Biochemist: The target is a cyclic nucleotide-binding domain-containing protein: MDLLEIFSDSEDLVDFPAGSVIITEGQEGDLMYVVMDGEAVISLKEKELATAGPGEIIGEMALINSEIRSATVTARTDCTLAQIDQKSFESLLRYVPDFSMHVMNVLANRLQTAYDLIE

The starting minibinder is: RSLKSLAELFANILLRIYGIEPKYDDPLDQLEYVVDQVSEPPENFGEENIKAFDRLLSISRKVIAKLRAQQ

A model of the two together, with the target as the first chain:
């Protein structure tokens, strides 16, 4: 079951119009999001690093290790996002295998990339 | 993102998935501890989740070995 299906009935859907800022680097944050529709851009110091589309997550790192946002996320198109707070994040990790698998794959890819750069 | 910072993230996700209390402040010691505590994927993991779990353990062991060699 993918994240779009898991969150299709979420009570915590929020909309961000194109151009609006969803997450600001350097600020405290205690929410992560799943993109349900639209496209968001992840940037740092105004340099685009990545995009996130339907079924992808944003903002998870603040919930894992720190409360400080490491990047800015801006809606490139009108976006509908599912909000996930800290308690829901912990429950999803423990009890929803497809959610924990998605997070593990994201981290594994980042770890592999960082490992390769240090070689 | 530094390799040490990512190692901290990885340790913390495993701690939360398995409900293990953190033991060490140092990210490398913590990652090594948690990897030693987990030997099998959580029950009810499907084939894709088992594959992701095995991949995470494989890369974490490589990371531990690399960082230890730098000390």

Structural biologist: Every structure and outcome here is computed, not measured in an assay.

Biochemist: The first mutant is R1E. The binder's Arg1 sits in a loop, with no steady contact to the target. What's the replacement likely to do to binding?

Structural biologist: Likely nothing. Glu1 finds no lasting partner either, which may be why reversing the charge is tolerated. The parent sequence, meaning the best design so far, stays as it is.

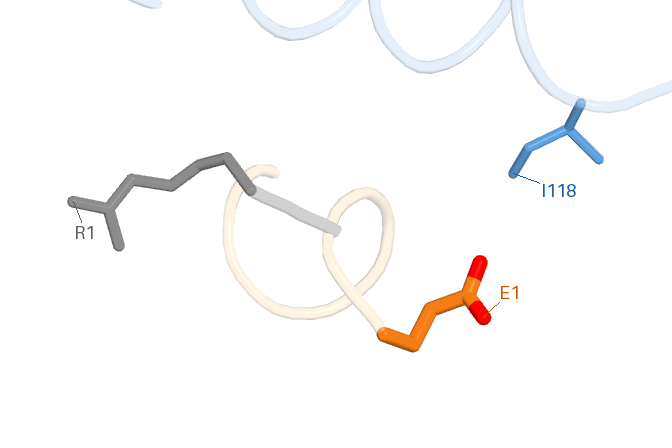
R1E is shown near target Ile118, with the old binder laid onto the new pose, the old side chain gray, the new one orange and the target blue. The close-ups each come from a single predicted structure, whose polar contacts are dashed; some don't hold up in repeat predictions, and the text doesn't count them.

Biochemist: Arg55, in the binder's third helix, hydrogen-bonds to target Asn109. Would you expect R55K to loosen the binder's hold?

Structural biologist: No, the predicted hold is unchanged. Lys55 keeps the positive charge but makes no persistent contact, so that hydrogen bond seems to contribute little. Arg55 stays.

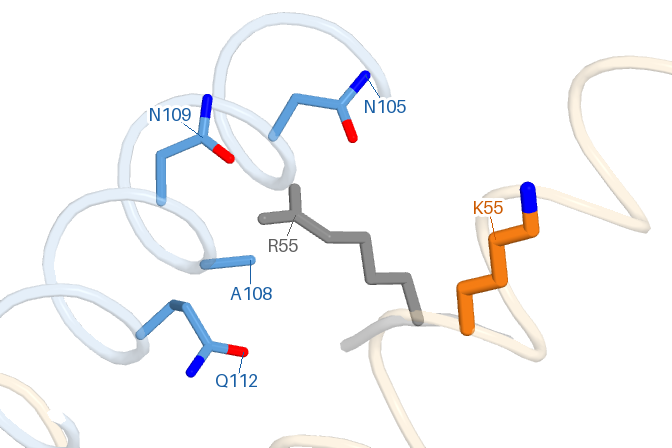
R55K is shown with target Asn105, Ala108, Asn109 and Gln112.

Biochemist: In the binder's first helix, Leu9 rests against target Met61, Ile64 and Asn65. What does L9A do to affinity?

Structural biologist: It raises the predicted affinity, and Ala9 enters the parent sequence. Alanine fits against target Met61 and Leu107, and its backbone hydrogen-bonds to Asn65. Elsewhere, binder Arg1 gains a salt bridge to target Glu67, the backbone of binder Ser5 bonds to Asn65, and binder Asn12 bonds to the backbone of target Ile64. The smaller side chain probably lets the helix settle close enough for these polar groups to meet.

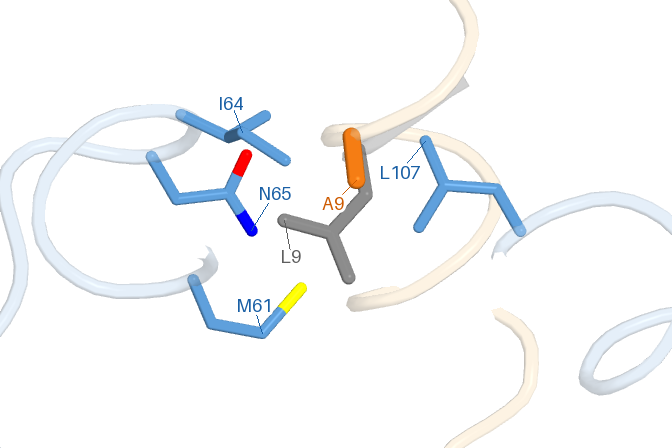
L9A is shown with target Met61, Ile64, Asn65 and Leu107.

Biochemist: Next door, binder Glu8 lies against target Asn65. Say we engineer in E8R. Gain, loss, or no real change in binding?

Structural biologist: No real change is predicted. Arg8 lies against the same asparagine, and binder Lys66 adds a hydrogen bond to the backbone of target Tyr115. Either charge appears acceptable at position 8. The parent sequence keeps Glu8.

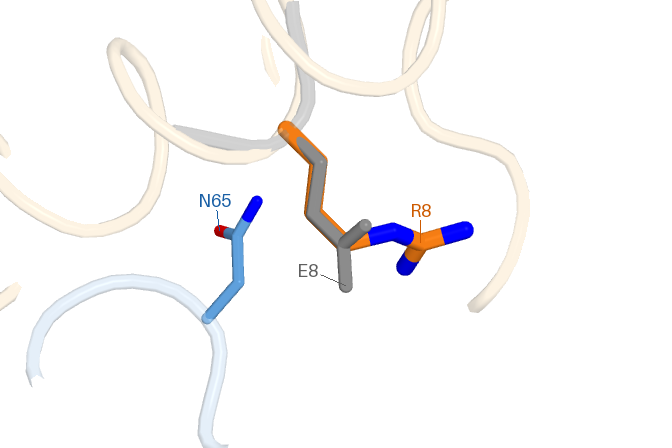
E8R is shown beside target Asn65.

Biochemist: Phe45, in a binder loop, touches target Pro97, Met101 and Met104. What's F45W likely to do to binding?

Structural biologist: Likely nothing. Trp45 covers target Pro97, Ser100 and Met101, while binder Asn44 loses touch with Pro97. The larger ring seems to trade one contact for another, and Phe45 is retained.

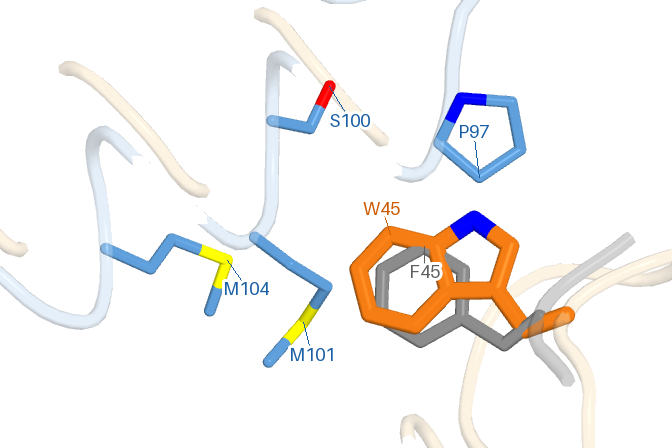
F45W is shown with target Pro97, Ser100, Met101 and Met104.

Biochemist: Ile13, in the binder's first helix, nestles among target Ile64, Leu93, Val103, Met104 and Leu107. Would you expect I13R to loosen the hold?

Structural biologist: Yes, the predicted hold loosens greatly. This mutant can't be placed reliably on the target, so I can't describe its contacts. Presumably, pushing a charge into such a hydrophobic patch strips away its water and offers nothing in return. Ile13 stays.

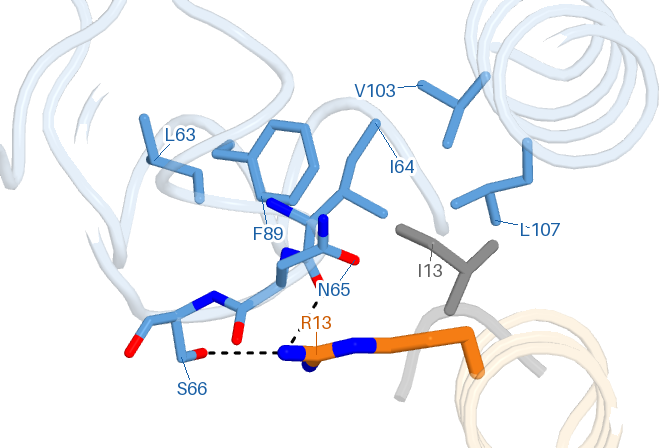
I13R is shown with target residues including Ile64, Phe89, Val103 and Leu107.

Biochemist: One turn along, binder Ile17 contacts target Ser100 and Met104. What does I17M do to affinity?

Structural biologist: Nothing meaningful; computed affinity holds steady. Met17 reaches the same partners, and target Met104 gains contact with binder Leu14 while losing it with binder Phe45. One nonpolar side chain apparently stands in for another. The parent sequence keeps Ile17.

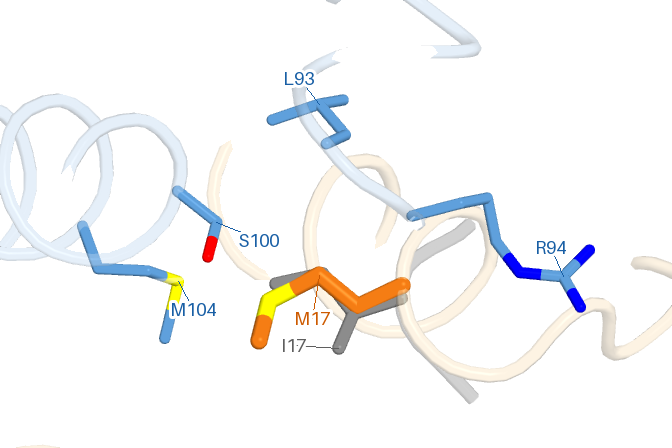
I17M is shown with target Leu93, Arg94, Ser100 and Met104.

Biochemist: Back to binder Glu8, lying against target Asn65. Say we introduce E8N. Gain, loss, or no real change?

Structural biologist: No real change in predicted binding, so Glu8 remains. Asn8 keeps the contact and adds a hydrogen bond to Asn65, and binder Lys66 again bonds to the backbone of target Tyr115. Such bonds may do little more than replace bonds to water.

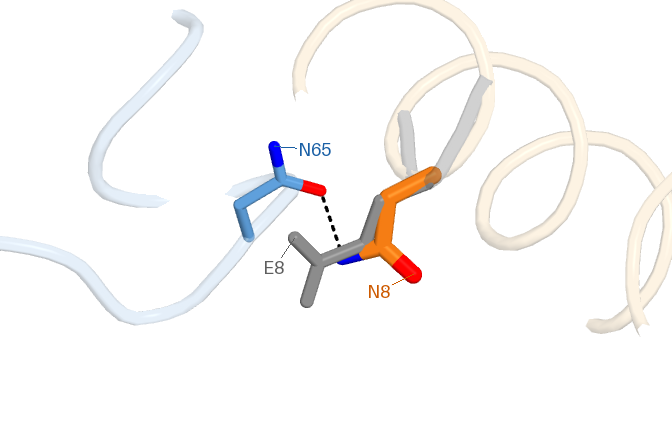
E8N is shown beside target Asn65.

Biochemist: Binder Ala9 touches target Met61 and Leu107, with its backbone bonded to Asn65. What's A9K likely to do to binding?

Structural biologist: Likely diminish it, and sharply. Lys9 lies along target Ile64, Asn65 and Glu67, forming a salt bridge with the glutamate. Binder Arg1 loses its own bridge to Glu67, along with its contacts to target Met61 and Ser70. Binder Ile59 and Lys66 gain contacts around target Tyr115, but evidently not enough to compensate. The long side chain probably disrupts the close fit that alanine allows, and Ala9 stays.

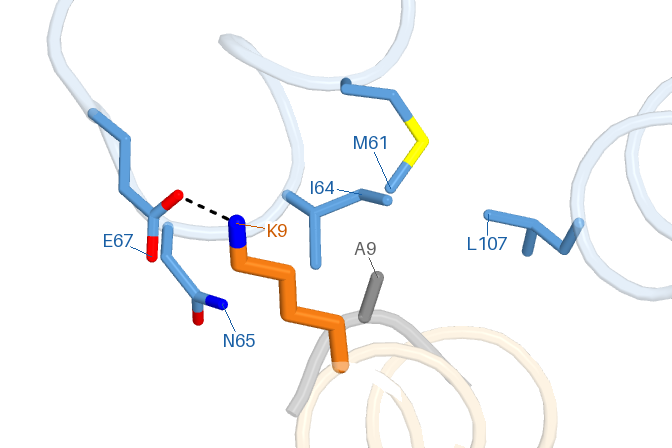
A9K is shown with target Met61, Ile64, Asn65, Glu67 and Leu107.

Biochemist: Ala52, in the binder's third helix, only grazes target Met101 and Asn105. Would you expect A52G to loosen the hold?

Structural biologist: No, the modelled hold is unchanged. Gly52 still brushes Met101, binder Leu56 now reaches that residue too, and binder Lys66 bonds to the backbone of target Tyr115. The missing methyl group seems to matter little here. The replacement isn't carried forward.

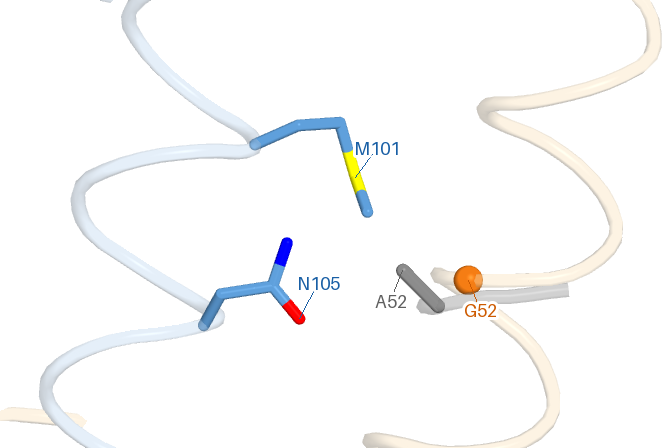
A52G is shown with target Met101 and Asn105.

Biochemist: Farther along that helix, binder Lys62 leans on target Tyr115. What does K62R do to affinity?

Structural biologist: Nothing meaningful, by the prediction. Arg62 keeps the tyrosine contact and adds a hydrogen bond to target Gln112. Both long side chains can lie against an aromatic ring, which may make them interchangeable. Lys62 stays.

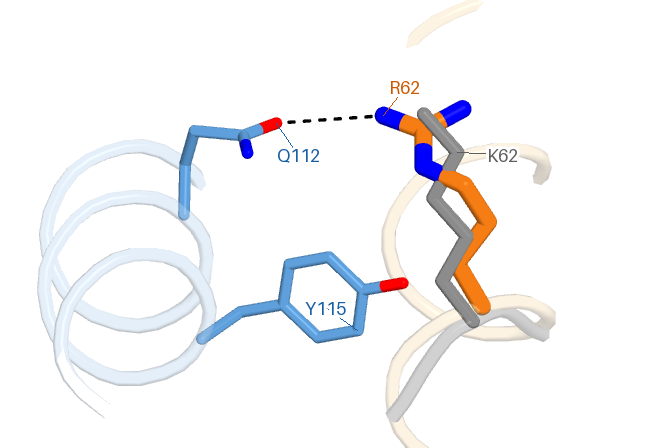
K62R is shown with target Gln112 and Tyr115.

Biochemist: Asn49, also in the binder's third helix, hydrogen-bonds to target Asp98 and touches Met101. Say we engineer in N49Q. Gain, loss, or no real change?

Structural biologist: A predicted gain, and Gln49 joins the parent sequence. It preserves both interactions and also reaches target Pro97. Binder Phe45 exchanges target Met101 for Ser100, binder Ile17 leaves Ser100, and binder Arg55 gains contact with target Ala108. The extra methylene plausibly improves packing while the amide still serves the aspartate.

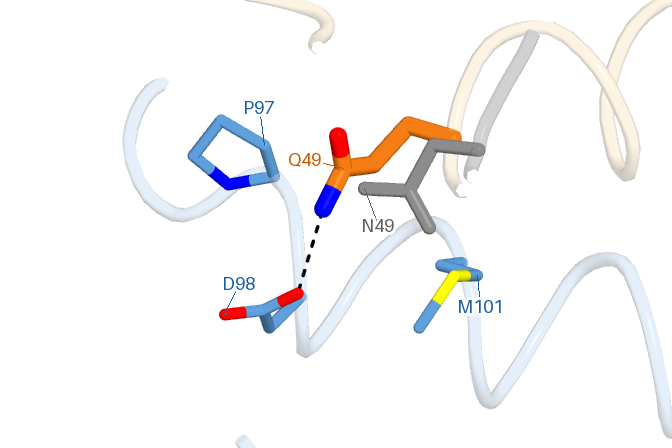
N49Q is shown with target Pro97, Asp98 and Met101.

Biochemist: In the parent sequence, binder Ile13 contacts target Ile64, Leu93, Val103 and Leu107. Binder Arg55 touches target Ala108 and bonds to Asn109, and binder Ile59 meets target Ala108 and Leu111. What's I13Y+R55I+I59L likely to do to binding?

Structural biologist: Likely diminish it severely, so none of these is kept. Tyr13 trades target Ile64 for Met104, Ile55 has no stable partner, and Leu59 keeps the old contacts while adding target Gln112. Binder Asn44 gains a bond to the backbone of target Arg94, but binder Ala9 comes away from target Met61 and Leu107, and binder Arg1 loses its salt bridge. The bulky tyrosine might displace the first helix, though the effects of the three replacements can't be separated.

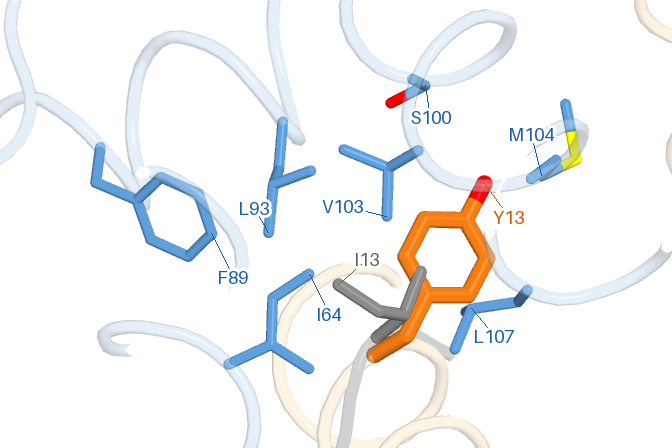
I13Y is shown with target residues including Ile64, Leu93, Val103, Met104 and Leu107.

Biochemist: Binder Arg1 now touches target Met61, pairs with Glu67 and bonds to Ser70. Binder Gln49 engages target Pro97, Asp98 and Met101, and binder Lys62 rests on target Tyr115. Would you expect R1V+Q49L+K62M to loosen the hold?

Structural biologist: Yes, it is predicted to loosen a great deal. Val1 makes no steady contact, Leu49 retains only Met101, and Met62 stays on Tyr115. Binder Ile17 and Phe45 also lose target Leu93 and Ser100, respectively. These nonpolar side chains can't supply the lost salt bridge and hydrogen bonds, which may explain the drop, but no single replacement can be blamed. The parent sequence stands.

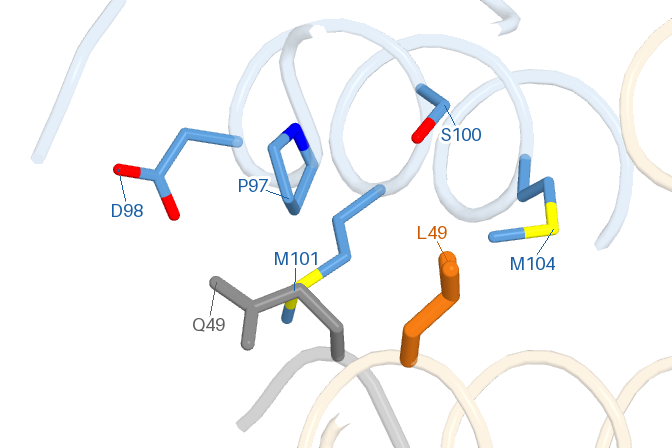
Q49L is shown with target Pro97, Asp98, Ser100, Met101 and Met104.

Biochemist: Binder Arg1 still has those partners, binder Glu8 lies against target Asn65, and Phe10, in the binder's first helix, contacts target Leu111. What does R1H+E8R+F10A do to affinity?

Structural biologist: It raises the predicted affinity substantially, and all three enter the parent sequence. His1 keeps only target Met61, Arg8 stays against Asn65, and Ala10 just skims target Leu107 and Leu111. Binder Ala52 gains contact with target Met104. These contacts don't explain so large a gain. Removing the ring might let the helices seat better, and E8R alone is neutral in an earlier background, but the credit belongs to the combination.

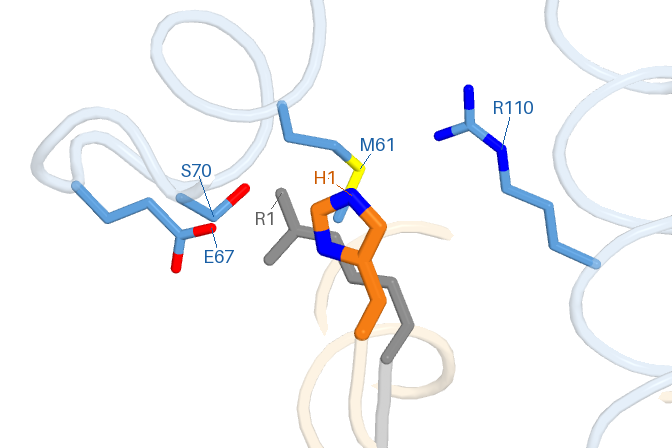
R1H is shown with target Met61, Glu67, Ser70 and Arg110.

Biochemist: Binder Ala9 still sits against target Met61 and Leu107, its backbone bonded to Asn65. Say we introduce A9I. Gain, loss, or no real change?

Structural biologist: A large predicted loss, so Ala9 stays. Ile9 touches target Met61, Ile64, Asn65 and Leu107, and binder Ala10 settles against Leu107. However, binder Ser5 loses its hydrogen bonds to Asn65, and binder Val63 parts from target Tyr115. As with leucine and lysine, the extra bulk probably keeps the helix from its best fit, even though the side chain itself touches more.

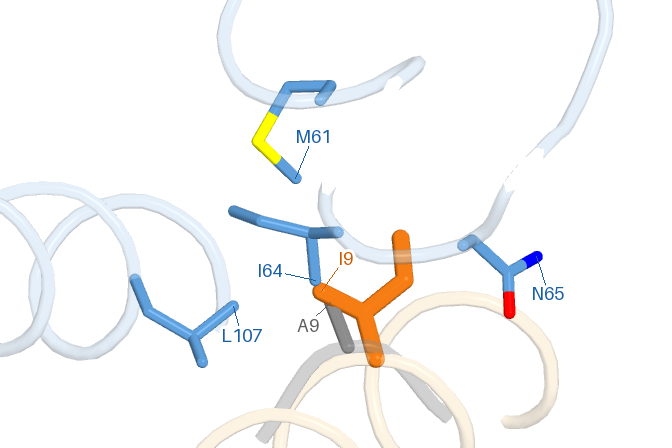
A9I is shown with target Met61, Ile64, Asn65 and Leu107.

Biochemist: Which design comes out best overall?

Structural biologist: The one carrying R1H+E8R+L9A+F10A+N49Q, which has a confidently modelled interface and is predicted to bind far better than the start: HSLKSLARAAANILLRIYGIEPKYDDPLDQLEYVVDQVSEPPENFGEEQIKAFDRLLSISRKVIAKLRAQQ

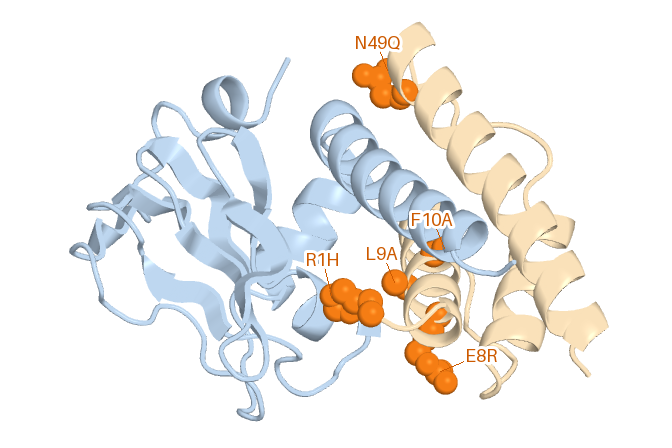
The whole final complex is shown with the target pale blue, the binder pale orange and the side chains that differ from the start as orange spheres.

Biochemist: So what does this target want from a binder?

Structural biologist: The predictions favor a closely seated first helix, with a small alanine at position 9 against target Met61 and Leu107, and an aliphatic Ile13 in the hydrophobic patch around target Ile64, Leu93 and Val103. Polar groups line the edge: binder Ser5 and Asn12 bond to target Asn65, and binder Arg16 pairs with target Glu90, though no mutant tests those positions. The binder's His1, Arg8 and Ala10 are favored as a set.

Beyond that helix, they favor glutamine at binder position 49, reaching target Pro97 and Asp98, and accept either phenylalanine or tryptophan at 45. The binder's nonpolar Leu56, Ile59 and Val63 follow the target helix from Met104 to Tyr115. The single replacements at binder positions 8, 17, 52, 55 and 62 make little difference, even when they add a hydrogen bond.

The predictions argue against bulk at position 9 and a charged arginine at 13. Less certainly, since these changes come only in combinations, they also discourage a large aromatic at 13 and purely nonpolar side chains at 1 and 49.